The target was a thioredoxin from Cyanobacteriota, one of a family of small proteins that reduce disulfide bonds.

Target sequence: MSASTFPQGRPAFEQLKSDSNKLILVEVSAPHCSSCDTLRPILHQLATEQNGNFDLVEIDMTEEPDLAIDLGIRSVPTVVLFKDGQLLEKIVGLKPKKLYIETIQKWVR

Starting binder, a 70-residue minibinder: NNHFKFTPRQAREYRRVWRESKREFAREAARRRRAGDPGFHEHRDEGKMIRRFFREMRERGVIPPDFRVN

Computed backbone of the complex, before any changes:
Amino acid sequence: MSASTFPQGRPAFEQLKSDSNKLILVEVSAPHCSSCDTLRPILHQLATEQNGNFDLVEIDMTEEPDLAIDLGIRSVPTVVLFKDGQLLEKIVGLKPKKLYIETIQKWVR
Amino acid sequence: NNHFKFTPRQAREYRRVWRESKREFAREAARRRRAGDPGFHEHRDEGKMIRRFFREMRERGVIPPDFRVN
Repeated sequence: MSASTFPQGRPAFEQLKSDSNKLILVEVSAPHCSSCDTLRPILHQLATEQNGNFDLVEIDMTEEPDLAIDLGIRSVPTVVLFKDGQLLEKIVGLKPKKLYIETIQKWVR
Repeated sequence: NNHFKFTPRQAREYRRVWRESKREFAREAARRRRAGDPGFHEHRDEGKMIRRFFREMRERGVIPPDFRVN
């Protein structure tokens, strides 16, 4: 339905990191990735429902590979969690929505 | 992780090949639509182009050889 309203790309990630100590989720994906297509609406919904708890940044590996490679991403989809400029953990692959909720809650304070 | 680095040269090659792949696919899609090709499925065939792009990037050593799209 609507176009994505979430920040996209490395510049957006760097800006959010410099502007805030809030939890950041970086979703690394690619087009024609069925697991990515399934995960994206889940993360969009969580970002909307938990407005203010974390920021979501989307990285398309085909368009902007630099950050994904720097983070050591070996597959898509992968969600990387950052807070206070530090990598906290990576969630590799498509997981149940509950796992993303629990992981976010662990780091939100 | 320590063994593979994405250099500025590799990033430039990655982006150049991706741009070329997109352009080539767009031209082929337009041609096949005009011809009414019944075997052409744009979404499926775009997927084939993207899988080929990643395969080529792995083969050239531009991205890690174990990189996967799931």

The site spanned three stretches of the target: Ala30 to Cys36, Met61 to Ile69, and Ile73 to Pro77. The binder met them with two helices and its terminal loops. All structures and binding outcomes here were computed, with no experiment behind them. Each variant was built on, and compared with, the best design so far, called the reference.

## Variant 1

The Trp18His + His43Thr + Arg68Gln variant underperformed the starting reference in predicted binding. Binder Trp18 had lain against target Thr62 and Glu63, and binder His43 against target His32. Smaller side chains may have covered these poorly, but the variant could not be placed reliably on the target.

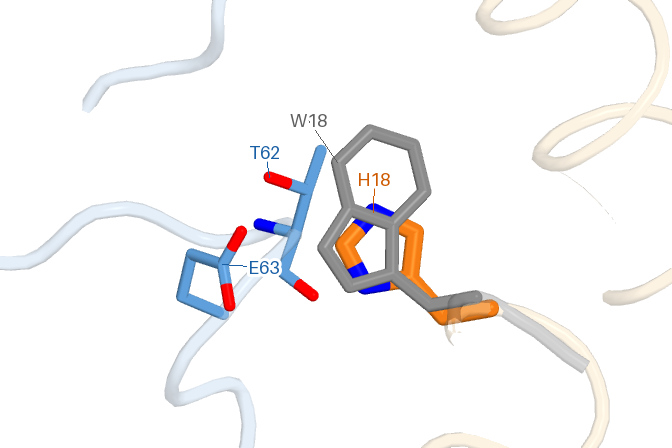
Trp18His near target Thr62 and Glu63, with the old side chain gray, the new one orange and target residues blue. Each close-up shows one of several predicted models, with close polar atoms joined by dashes; the text follows the consensus of the predictions, so the two can differ.

## Variant 2

Tyr14Phe + Lys22Asn + Pro64Ile made the binder far inferior to the reference in modelled binding. The original residues had met target Met61, Thr62, Glu63, Pro65 and Arg74. No dependable complex emerged, though neutral asparagine could not have kept binder Lys22's salt bridge to target Glu63.

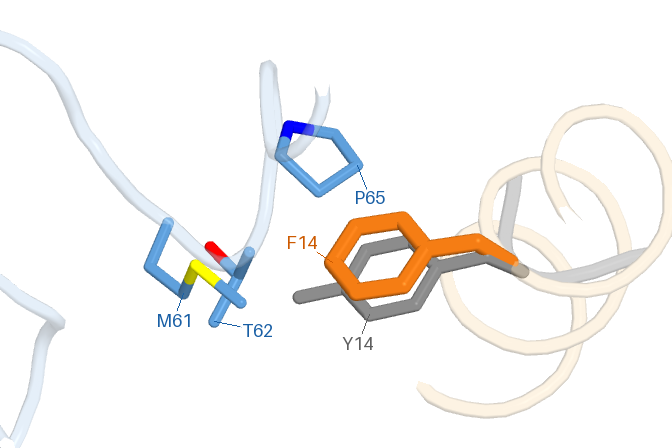
Tyr14Phe, overlaid on the earlier pose, near target Met61, Thr62 and Pro65.

## Variant 3

Against the target, Arg15Lys + His43Leu + Arg68Ile was predicted to perform worse than the reference. Binder Arg15 had paired with target Asp66, and lysine offers that charge with less reach. With the binding mode uncertain, this could not be separated from the changes facing target His32 and Arg74.

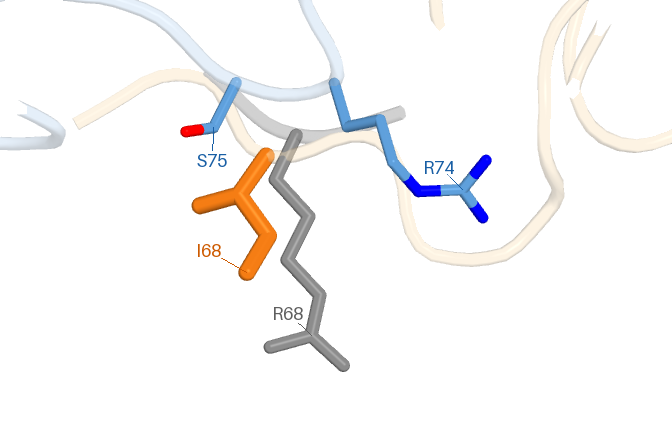
Arg68Ile beside target Arg74 and Ser75.

## Variant 4

Predicted affinity for Ala11His + Glu46Asn + Val69Trp was severely compromised. Binder Glu46 had hydrogen-bonded to target His32, and binder Val69 had fitted against target Cys33 and Val76. Asparagine may have been too short or tryptophan too bulky, but no trustworthy structure settled it.

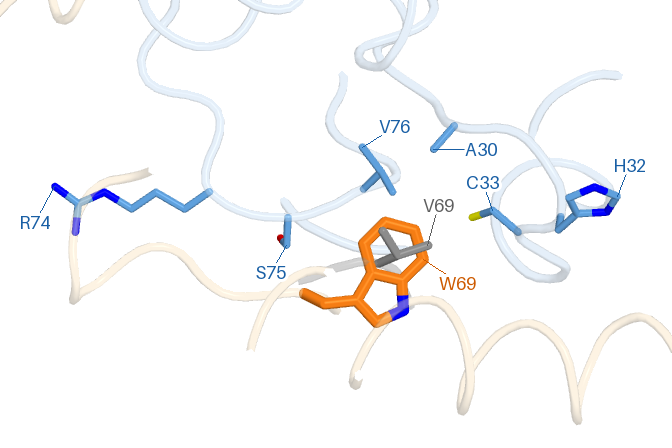
Val69Trp among target Ala30, Cys33 and Val76.

## Variant 5

The binder with Ile50Leu + Ile63Leu + Phe67Asp was expected to bind less avidly than the reference. Binder Phe67 had rested on target Met61, Ile73, Arg74 and Ser75. The new arrangement was unresolved, but a small acid probably suited that partly hydrophobic surface poorly.

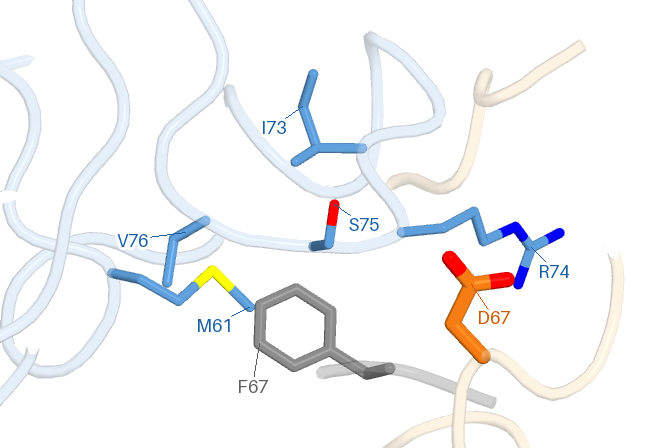
Phe67Asp, overlaid on the earlier pose, near target Met61 and Ile73 to Val76.

## Variant 6

Ile50Val outperformed the reference in predicted binding and was carried forward. On the binder's second helix, valine kept isoleucine's contacts with target Pro31 and His32, while binder His43 lost a backbone hydrogen bond to target His32. The smaller side chain may have fitted more easily, but the contacts did not explain the gain.

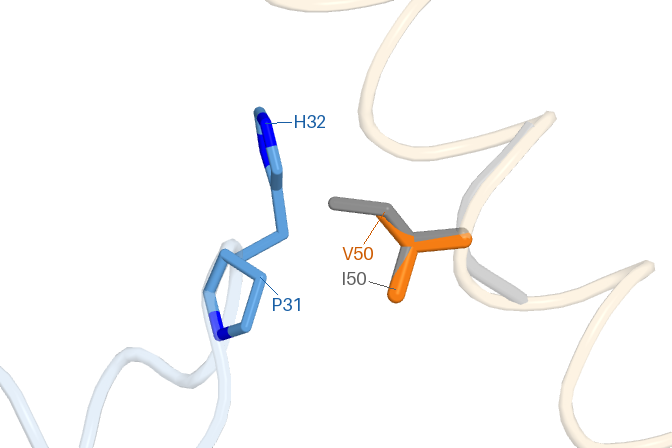
Ile50Val beside target Pro31 and His32.

## Variant 7

In computed binding, Tyr14Phe + Val50Ile + Phe54Asn left the binder far inferior to the new reference. Besides undoing the valine replacement, it removed the ring at binder position 54 that had covered target Ala30, Met61 and Thr62. That loss plausibly contributed, although no reliable complex was obtained.

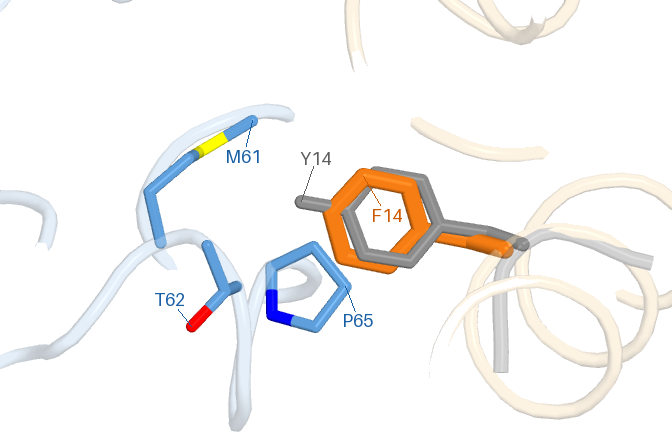
Tyr14Phe, superposed on the earlier pose, with target Met61, Thr62 and Pro65.

## Variant 8

Ala11Leu was predicted to perform on par with the reference and was not kept. Alanine, on the binder's first helix, had only grazed target Asp66, whereas leucine settled against it. Extra hydrocarbon beside a charged residue apparently added little.

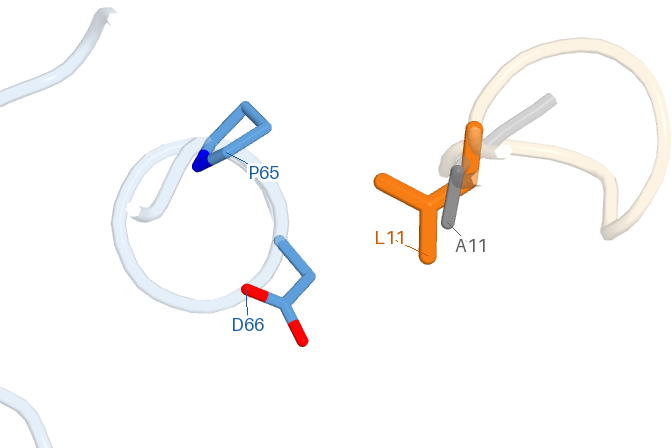
Ala11Leu beside target Pro65 and Asp66.

## Variant 9

Modelled affinity for Tyr14Phe + Ile63Glu + Phe67Glu fell sharply. Two hydrophobic binder residues near target Met61, Ile69 and Ile73 became acids. The variant's placement was uncertain, but the cost of burying charge offered one explanation, consistent with Variant 5.

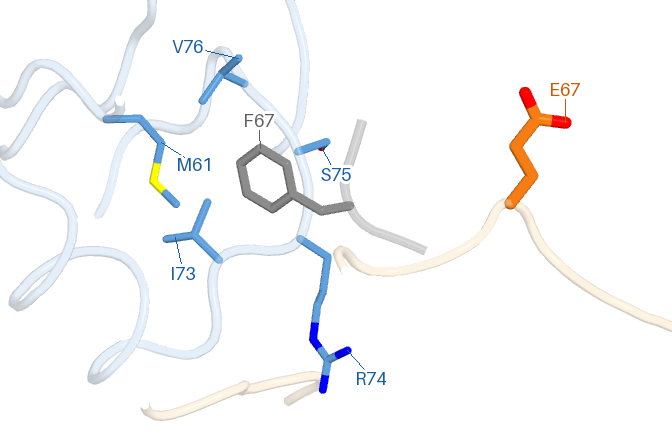
Phe67Glu, overlaid on the earlier pose, near target Met61 and Ile73 to Val76.

## Variant 10

With Asn1Gln + Asp66Tyr + Arg68Met, the binder was expected to bind far less avidly than the reference. All three original residues had engaged target Arg74, binder Asp66 through a salt bridge. Disturbing them together may have loosened both ends of the binder, though no clear binding mode showed this.

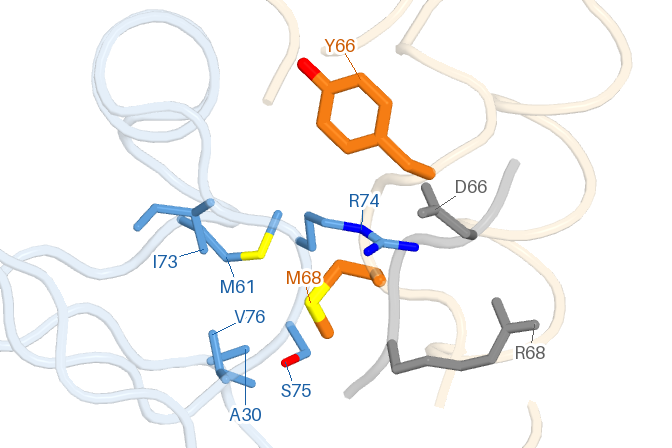
Arg68Met and Asp66Tyr near target Met61 and Ile73 to Val76.

## Variant 11

Predicted binding of Asn2Glu + Phe4Asn + Asn70Ala paralleled the reference, which stayed in place. Binder Asn2 and Phe4 had only brushed the target. Binder Asn70 had made a backbone hydrogen bond with target Ser34; alanine kept it and added others with target Ser35 and Val76, suggesting that this position worked through its main chain.

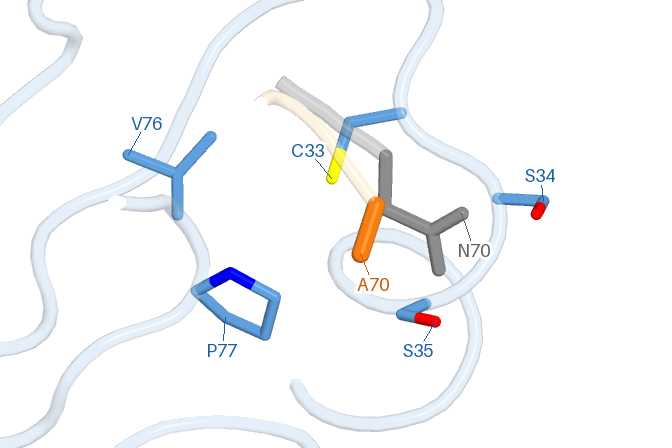
Asn70Ala near target Ser34, Ser35 and Val76.

## Variant 12

Phe6Met + Tyr14Val + Arg68Ala made the binder superior in predicted binding, and it became the reference. Binder Met6 held target Pro65 and Asp66 but released Ile69. Binder Val14 kept only target Pro65, and binder Ala68 preserved the backbone bonds to target Arg74 and Val76.

Meanwhile, binder Ala11, Arg15 and Trp18 gained contact with target Asp66, Glu63 and Pro31, respectively. The first helix may have seated better, though no single replacement could be credited.

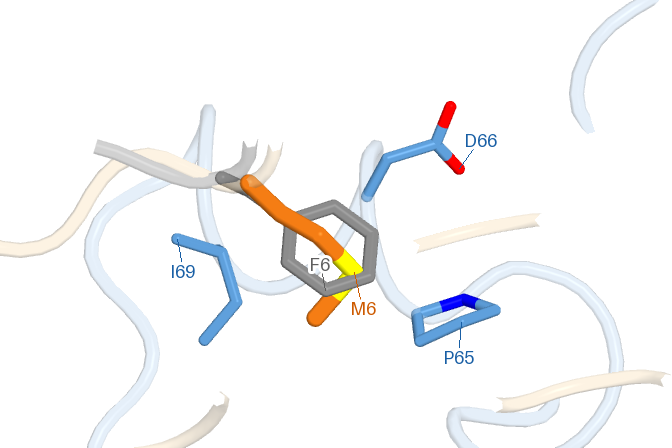
Phe6Met beside target Pro65, Asp66 and Ile69.

## Variant 13

Against the target, Ala68Arg performed about as well as the reference in the prediction, so alanine stayed. Both residues made the same backbone hydrogen bonds with target Arg74 and Val76, implying that the side chain mattered little.

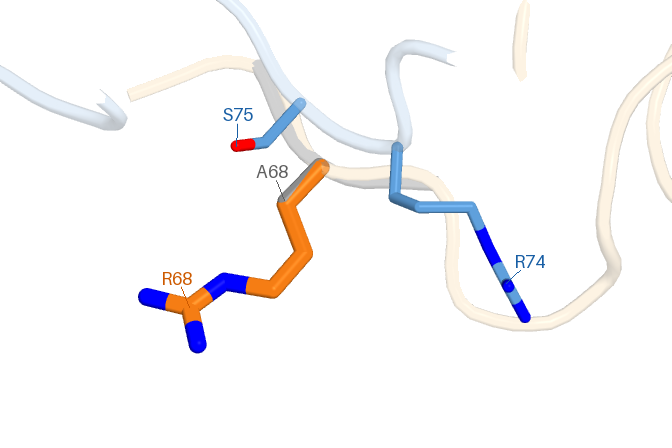
Ala68Arg beside target Arg74 and Ser75.

## Variant 14

Computed affinity for Val50Arg + Phe53Tyr + Phe54Lys was badly compromised. Binder Val50 and Phe54 had formed a nonpolar face against target Ala30 to His32, Met61 and Thr62. Two long, charged side chains probably disrupted it, though their positions could not be established.

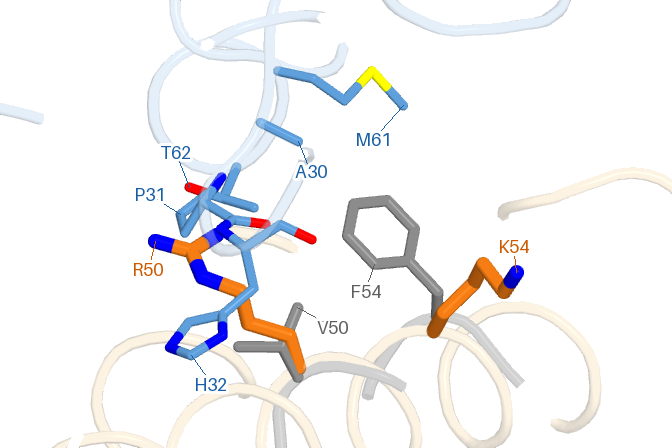
Phe54Lys and Val50Arg, overlaid on the earlier pose, near target Ala30 to His32, Met61 and Thr62.

## Variant 15

The binder with Trp18Ser was expected to bind far less avidly than the reference. Tryptophan had covered target Pro31 and Thr62 and hydrogen-bonded to Thr62 and Glu63. Serine managed only a hydrogen bond to the backbone of target Thr62.

Other contacts shifted too, with binder Met6 and Arg15 leaving target Pro65 and binder Phe53 meeting it. This lone replacement suggested that the large indole ring anchored the first helix.

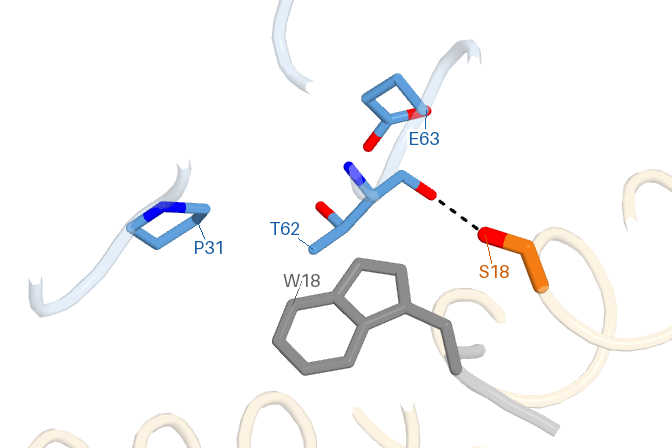
Trp18Ser near target Pro31, Thr62 and Glu63.

## Variant 16

Phe4Val + Phe54Leu + Ala68Ile greatly underperformed the reference in modelled binding. Leucine may have failed to match the ring's coverage of target Ala30, Met61 and Thr62, or branched isoleucine may have disturbed the backbone pairing with target Arg74 and Val76. Without a dependable structure, both remained conjectures.

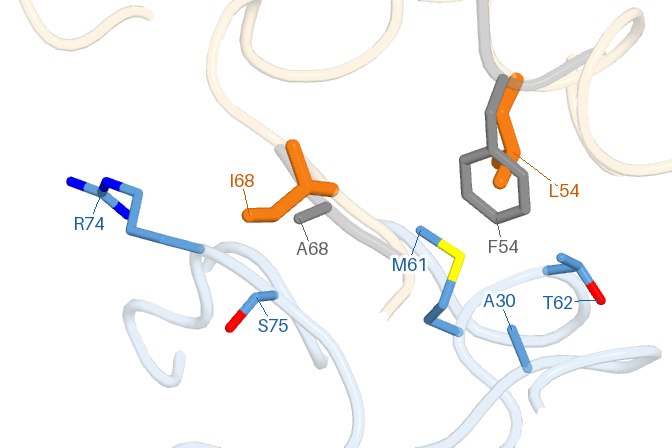
Ala68Ile and Phe54Leu near target Ala30, Met61, Thr62, Arg74 and Ser75.

## Variant 17

Val14Phe + Val62Ile + Ala68Arg made the binder superior to the reference in predicted binding, and all three were kept. Binder Phe14 reached target Met61 and Thr62 as well as Pro65. Binder Ile62 made no lasting contact, and binder Arg68 retained the backbone pairing.

Binder Arg15 traded its packing against target Glu63 for a hydrogen bond to that residue's backbone and a salt bridge with target Glu64. Binder Ile63 lost its packing against target Met61, and binder Asp66 its salt bridge with target Arg74. The ring's broader coverage may have helped, but its effect was not isolated.

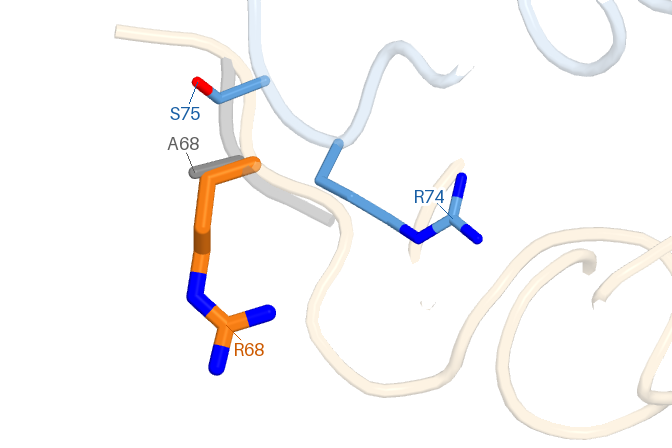
Ala68Arg near target Arg74 and Ser75.

## The resulting design

Variant 17 was the best overall, with predicted binding far better than the start. Its net replacements were Phe6Met + Tyr14Phe + Ile50Val + Val62Ile.

Final sequence: NNHFKMTPRQAREFRRVWRESKREFAREAARRRRAGDPGFHEHRDEGKMVRRFFREMRERGIIPPDFRVN

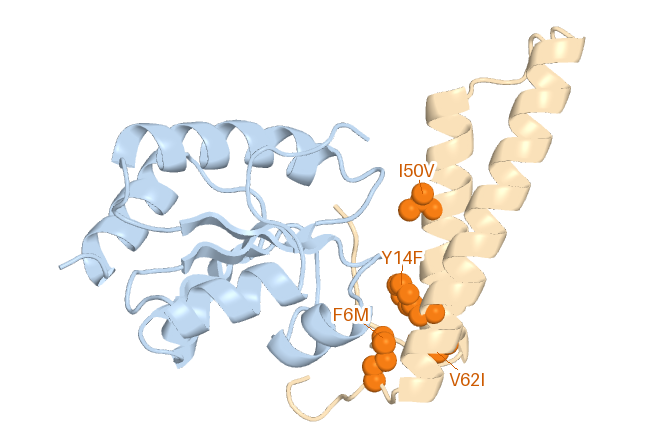
The final complex, with the target pale blue, the binder pale orange and side chains that differ from the start as orange spheres.

## What the target favored

The predictions favored aromatic side chains around target Met61 and Thr62, supplied by binder Trp18, Phe54 and Phe67. The evidence was firmest for Trp18, since the other two were replaced only in combinations. Binder position 14 did not need a hydroxyl: valine and phenylalanine each appeared in an improved design, though phenylalanine also featured in poor combinations. At binder position 50, beside target His32, valine was preferred to isoleucine.

Around this core, the best model paired binder Arg15 and Lys22 with the target's acidic Glu63, Glu64 and Asp66, and binder Glu46 with target His32. Binder positions 68 and 70 bonded through their backbones and tolerated alanine, with compact Val69 between them.

The predictions argued against shrinking binder Trp18 to serine and, less directly, against charge at binder positions 50, 54 and 67, losing the ring at 54, or replacing several partners of target Arg74 at once.